The target is a bacterial universal stress protein.

Target sequence: MLKKEIKHILAPVDESSRSHRVVERAIEMAETFQAKLILLHVRQKVPDILGEPYYQKVLNQYMEKAEMITAPLKKLIEESGVAHEVLILEGDPAEAIIDAAGDEKCDLIVMGTRGLTNFQGMALGSVSHKVIHVMDLMILLVP

Starting nanobody, numbered sequentially along the chain: QVQLQESGGGLVQPGGSLRLSCAASGTIISKVRVGWYRQAPGKERELVASIYSSGSLLYAESVEGRFTISRDNVKNTLYLQMNSLKPEDTAMYYCRDYDSESWGQGTQVTVSS

Modelled complex:
Amino acid sequence: MLKKEIKHILAPVDESSRSHRVVERAIEMAETFQAKLILLHVRQKVPDILGEPYYQKVLNQYMEKAEMITAPLKKLIEESGVAHEVLILEGDPAEAIIDAAGDEKCDLIVMGTRGLTNFQGMALGSVSHKVIHVMDLMILLVP
Amino acid sequence: QVQLQESGGGLVQPGGSLRLSCAASGTIISKVRVGWYRQAPGKERELVASIYSSGSLLYAESVEGRFTISRDNVKNTLYLQMNSLKPEDTAMYYCRDYDSESWGQGTQVTVSS
């Protein structure tokens, strides 16, 4: 019987209130498996059509928002003593999660269930739905 | 055989700008992850920025907001636009193809201090 070894855990987060719970569960998994936790946030690209100075203004706002989202979560992970890294990617959330999981050789993704319990066409074109259908690794969904 | 040729380095004053280019052959940069690394004297080579085949971008914290990675798929060329350059950006800059794990020979960027 082959034992699955969990060495790298990806925790994608956004501005939602459930991101704190996602990180708490990811910390528990990282402690249990003695794994490295990768905190991932994906910010949207600034629209290419914007000219200066508006392009730089919007970019600065997106960067500040990303810091506001990740800083308290990073602090939570730091306090736990779990080995970790913070990644901020720019792009489509689902594609960026898939890219990061591959690049970081992740064995487990811990992510929110947003949209899964409320099956509606618009809500369920969501990041979680796409990641579940594409990835062939273990995914822990946090309600 | 993958070949990567960097260009565009030089001497620049603090606050200045440079645009690095990496001409690629033997690989199709739109289908692989490609990126820029740098190595300052006495330091290890570090990631500066990369672009995934999907178009996702990754920047090192130290350069985010100042540097922009892009690619021209027709010319098969990777770019790094470096604005607001600082003395700590002084390094040899390398292009990398992640699929073949190939590196270019590098281009020197020196920000006068």
């Amino acid at each position: 019987m082959l034992k699955k070894e969990i060495k790298h855990i990806l925790a994608p987060v956004d501005e939602s209130s459930r991101s704190h719970r996602v990180v708490e569960r990811a910390i528990e998994m990282a402690e249990t498996f003695q794994a490295k936790l990768i905190l991932l946030h994906v910010r949207q690209k600034v629209p290419d059509i914007l000219g200066e100075p508006y392009y730089q203004k919007v970019l600065n706002q997106y960067m500040e928002k990303a810091e506001m989202i990740t800083a308290p979560l990073k602090k939570l992970i730091e306090e736990s003593g779990v080995a970790h890294e913070v990644l901020i990617l720019e792009g489509d959330p689902a594609e960026a999660i898939i890219d990061a999981a591959g690049d970081e050789k992740c064995d487990l993704i811990v992510m929110g269930t947003r949209g899964l319990t409320n099956f509606q066409g618009m809500a369920l074109g969501s990041v979680s739905h796409k990641v579940i259908h594409v990835m062939d690794l273990m995914i822990l969904l946090v309600p | 055989q993958v070949q990567l040729q960097e260009s565009g380095g030089g001497l620049v004053q603090p606050g200045g700008s440079l645009r690095l280019s990496c001409a690629a052959s033997g690989t199709i940069i739109s289908k692989v992850r490609v990126g820029w690394y740098r190595q300052a004297p006495g330091k290890e080579r570090e990631l500066v920025a990369s672009i995934y085949s999907s178009g996702s971008l990754l920047y090192a914290e130290s350069v985010e907001g100042r540097f922009t990675i892009s690619r021209d798929n027709v010319k098969n060329t990777l770019y790094l636009q470096m604005n607001s350059l600082k003395p700590e950006d002084t390094a040899m800059y390398y292009c990398r193809d992640y699929d073949s794990e190939s590196w270019g020979q590098g281009t020197q960027v020196t920000v006068s201090s």

All structures and binding effects here come from computation rather than measurement.

The first candidate, S56M in the binder's CDR2, ranks far lower than the start. Serine hydrogen-bonds to D99 on a target helix, whereas the methionine version cannot be docked reliably. The longer side chain has no hydroxyl to offer that carboxylate and may also crowd the site.

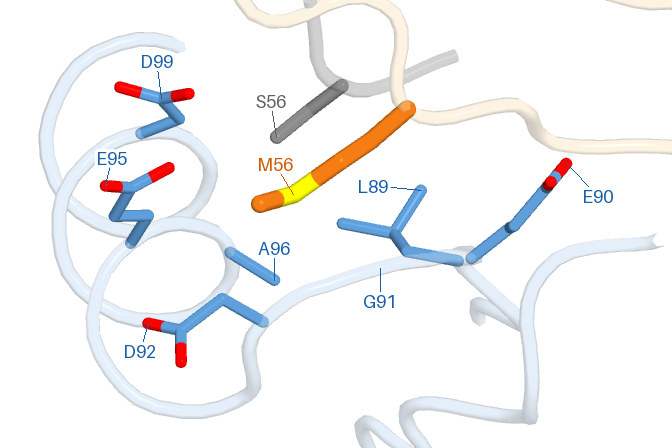
S56M near target L89, A96 and D99, with the old side chain gray, the new one orange and target residues blue. Here and below, any dashes link polar atoms that lie close in one sampled model; the text counts only contacts that most of the models share.

Y52N, also in CDR2, greatly reduces predicted binding. The tyrosine lies against target L89, D99 and D103, and asparagine leaves the binding mode uncertain. A small amide probably cannot cover the same surface as the ring.

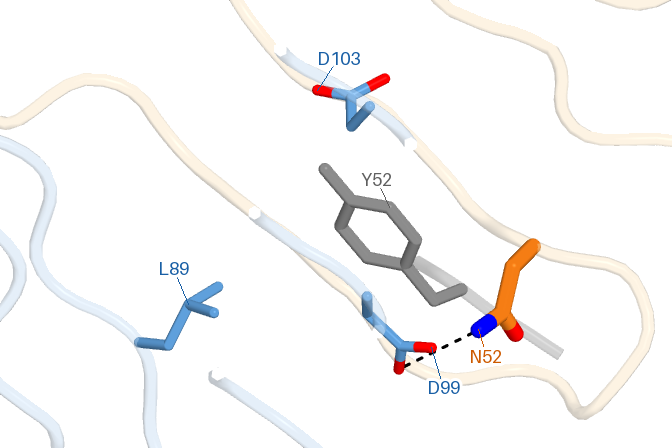
Y52N beside target L89, D99 and D103.

Combining Y52F, S54D and S56G underperforms badly in silico, with no dependable complex. The ring at 52 remains, but both CDR2 serines that hydrogen-bond to target D99 are gone, and aspartate brings a like charge toward it. The three effects cannot be separated.

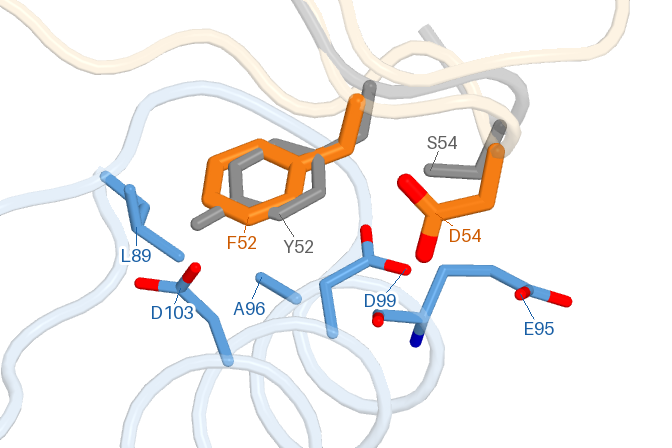
Y52F and S54D laid onto the earlier pose, near target L89, D99 and D103.

With L58V in CDR2, the nanobody is expected to be a much weaker binder. Leucine rests against L89 on a target strand, while valine gives no convincing placement. Both are hydrophobic, so the likely problem is the shorter reach.

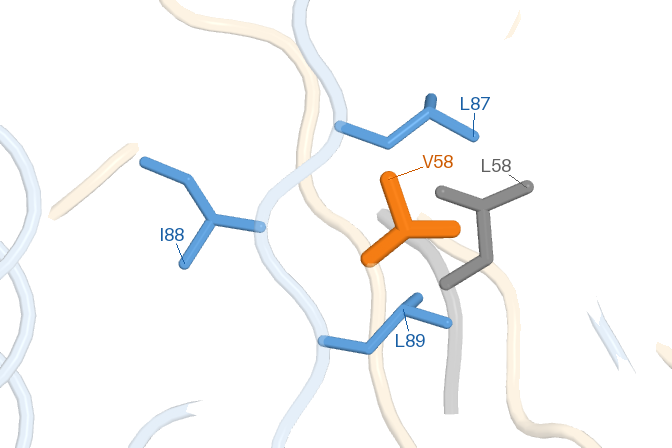
L58V opposite target L87, I88 and L89.

S54N ranks far worse. Serine's hydrogen bond to target D99 gives way to an unsettled complex. Asparagine can donate hydrogen bonds too, which suggests that the donor's size and position matter.

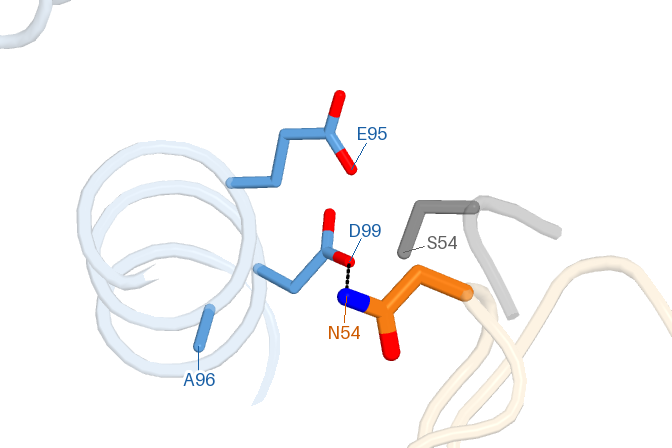
S54N near target E95, A96 and D99.

Together, V32T, S54T and L57I improve predicted binding, and all three enter the running best. Position 32 in CDR1 has no persistent target contact as either residue. T54 keeps the hydrogen bond to target D99 and adds packing against it and E95. In CDR2, I57 retains leucine's backbone-to-backbone hydrogen bond with target E90, though with less packing there. No single substitution can take the credit.

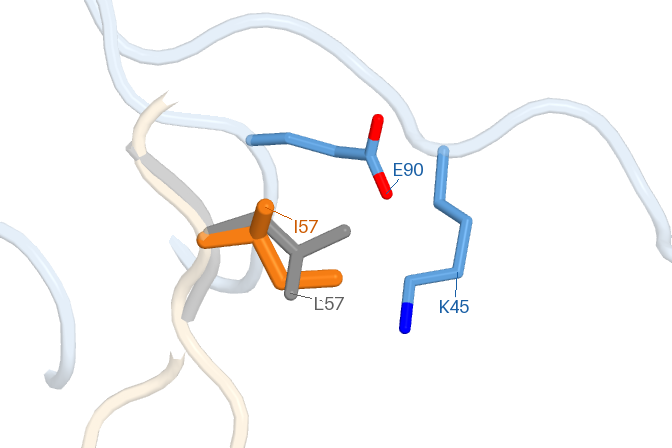
L57I beside target K45 and E90.

The candidate with R33H, T54V and G55D ranks far lower than the new running best and has no trustworthy docked structure. It gives up the salt bridge from R33 in CDR1 to target D103, as well as the hydroxyl serving D99. It also puts an acid on CDR2's G55, which grazes target K45 and E90. Any of these could contribute.

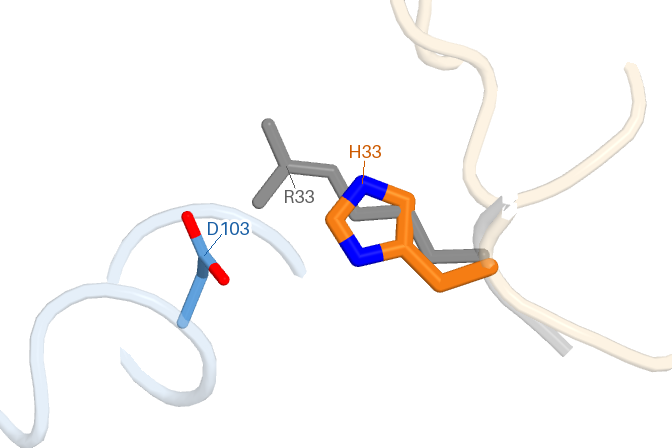
R33H laid onto the earlier pose, facing target D103.

L58Y leaves predicted binding essentially unchanged. Tyrosine keeps leucine's contact with target L89 and extends to L87. This hydrophobic patch appears to accept a larger residue without rewarding it, and the running best keeps leucine.

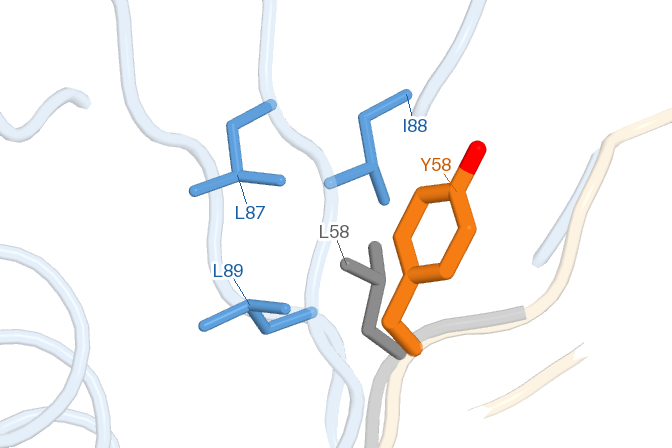
L58Y against target L87, I88 and L89.

Predicted binding falls sharply with I57Y. Isoleucine pairs its backbone with target E90, but the tyrosine version has no reliable placement. Tyrosine has the same backbone groups, so its bulk may be what prevents the pairing.

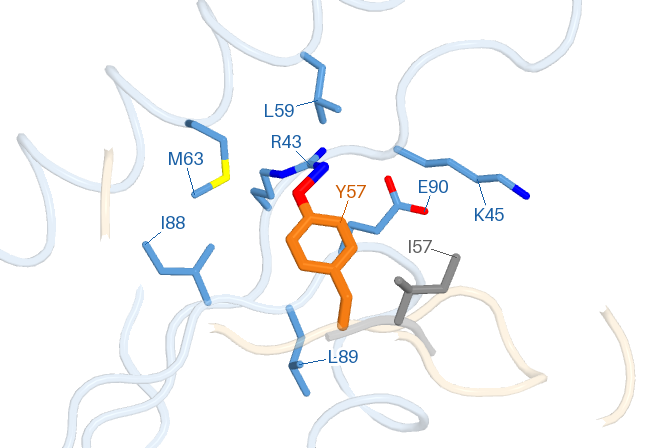
I57Y among target R43, K45, M63 and E90.

T54Y, S56K and L58K together make what is expected to be a far weaker binder, with an unresolved binding mode. Both small hydroxyl residues bonded to target D99 become large ones, and the leucine touching L89 becomes charged. Lysine might seem suited to an acidic target, but any benefit is hidden in this combination.

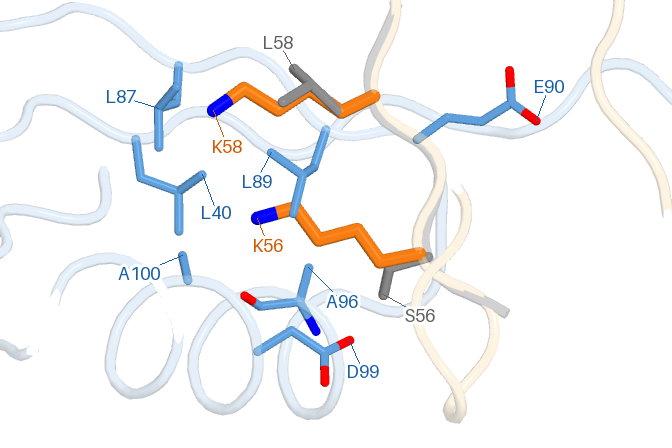
S56K and L58K laid onto the earlier pose, near target L87, L89 and D99.

S56H ranks much worse. The serine bonds to target D99, and with histidine the model finds no credible complex. Since histidine can also donate a hydrogen bond, this result and the methionine one point to limited room at 56.

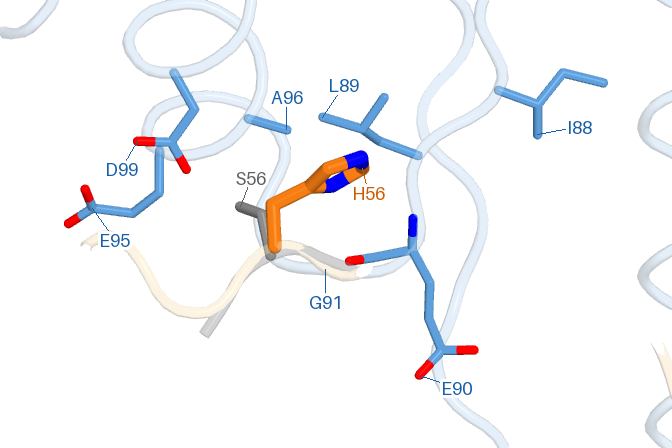
S56H laid onto the earlier pose, near target L89, A96 and D99.

T54S outperforms the running best in silico and is carried forward. Serine preserves the hydrogen bond to target D99 and the contact with E95, shedding only threonine's extra packing against D99. The contacts don't explain the gain, though the methyl may be a tight fit. Because this restores the starting residue, the earlier improvement probably came from V32T, L57I or both.

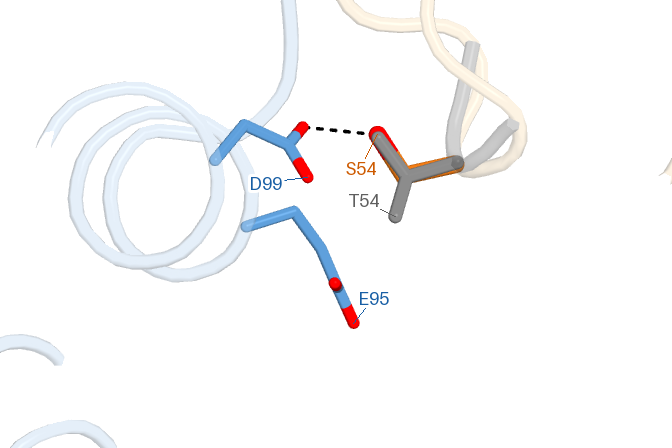
T54S next to target E95 and D99.

S56T ranks higher and becomes the running best. Serine at this stage touches target A96 and hydrogen-bonds to D99. Threonine does both and also reaches L89, so its methyl plausibly fills a small hydrophobic gap while the hydroxyl stays in place.

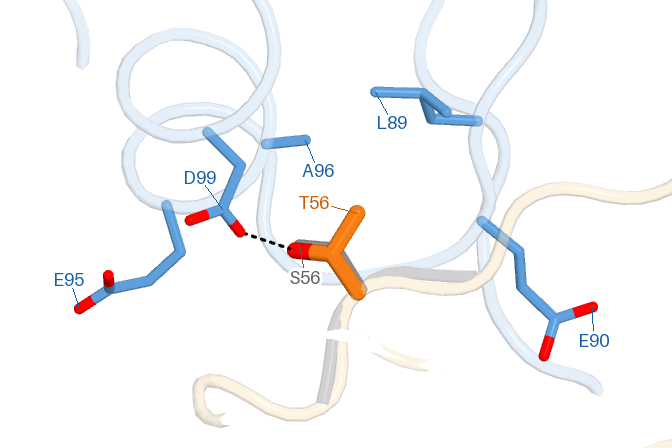
S56T among target L89, A96 and D99.

G55Y underperforms by a wide margin in silico. Glycine only brushes target E90, yet tyrosine leaves the docking in doubt. That slight contact explains little, but the loop may need glycine's backbone freedom or lack space for a ring.

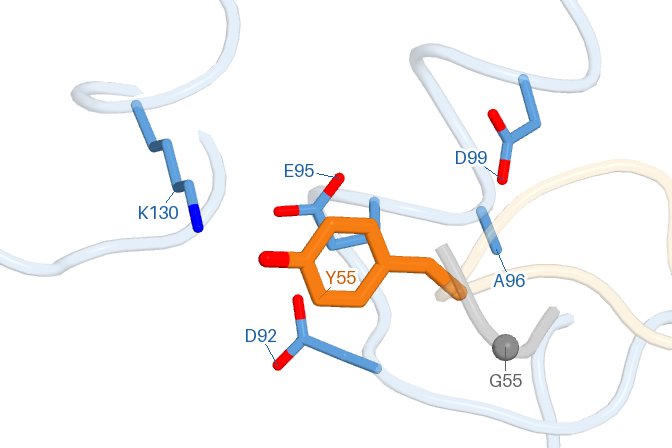
G55Y laid onto the earlier pose, near target D92, E95 and D99.

With R33T, Y52N and L58A, predicted binding is greatly reduced and no clear complex emerges. The substitutions remove the salt bridge to target D103, the tyrosine that touches D99 and now hydrogen-bonds to D103, and the leucine covering L87 and L89. Y52N was already damaging alone, so this says little about the other two.

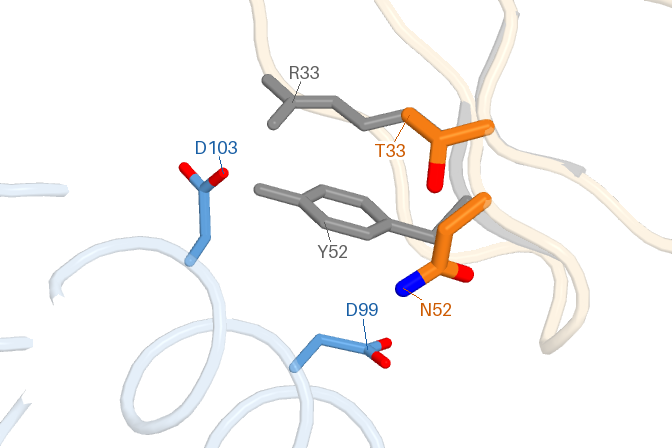
Y52N and R33T laid onto the earlier pose, by target D99 and D103.

Y59W in CDR2 ranks plainly lower and is not kept. Tyrosine makes only glancing contact with target R43 and E90, whereas tryptophan hydrogen-bonds to E90. The contacts don't account for the drop, and an added bond evidently does not guarantee a better prediction.

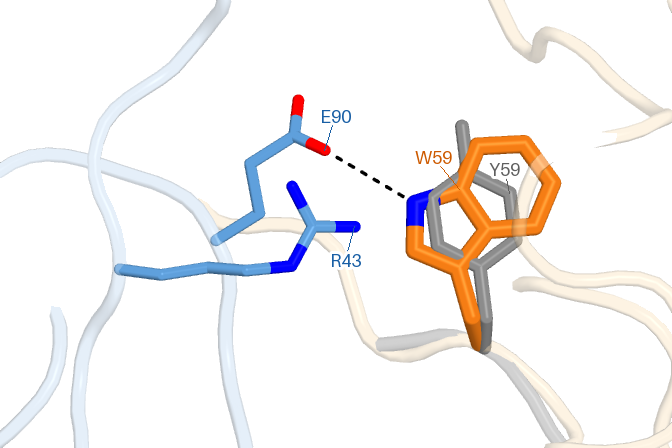
Y59W near target R43 and E90.

The best design overall carries V32T, S56T and L57I. It ranks far better than the start, and its interface is predicted with confidence.

Final sequence: QVQLQESGGGLVQPGGSLRLSCAASGTIISKTRVGWYRQAPGKERELVASIYSSGTILYAESVEGRFTISRDNVKNTLYLQMNSLKPEDTAMYYCRDYDSESWGQGTQVTVSS

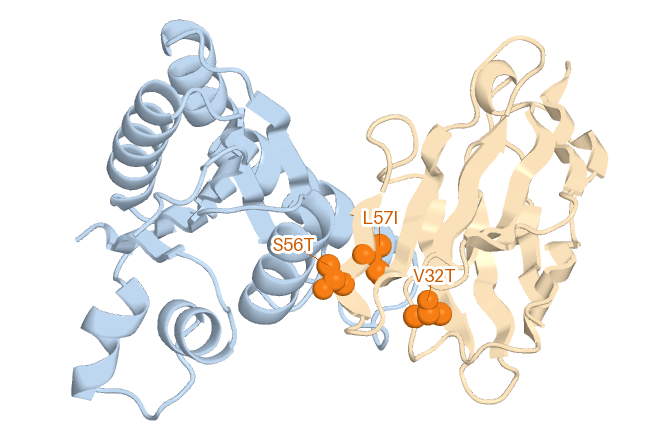
The final complex, with the target pale blue, the binder pale orange and side chains that differ from the start as orange spheres.

The predictions favor a binder whose CDR2 meets both the target's acidic helix and the neighboring strand. Target D99 is best served by two small hydroxyl residues: serine at binder position 54, and threonine at 56, where it also touches target L89 and A96. Target D103 pairs with the binder's R33 and Y52. The tyrosine has support from a single substitution, while the arginine was only changed in combinations.

Along the strand, the models favor a moderately sized aliphatic residue at binder 57, with its backbone bonded to target E90, and a hydrophobic side chain at 58 long enough to cover L87 and L89. Leucine and tyrosine do about equally well at 58. The binder's framework contributes too, though these contacts were never tested: E64 forms a salt bridge with target R43 and touches M63, and the G65 backbone bonds to target Q56.

In the binder, the predictions argue against side chains larger than threonine at 54 or 56, a bulky ring at 55 or 57, shrinking 52 or 58, and tryptophan at 59. Keeping the existing hydrogen bonds and making small adjustments to the fit works best in these models.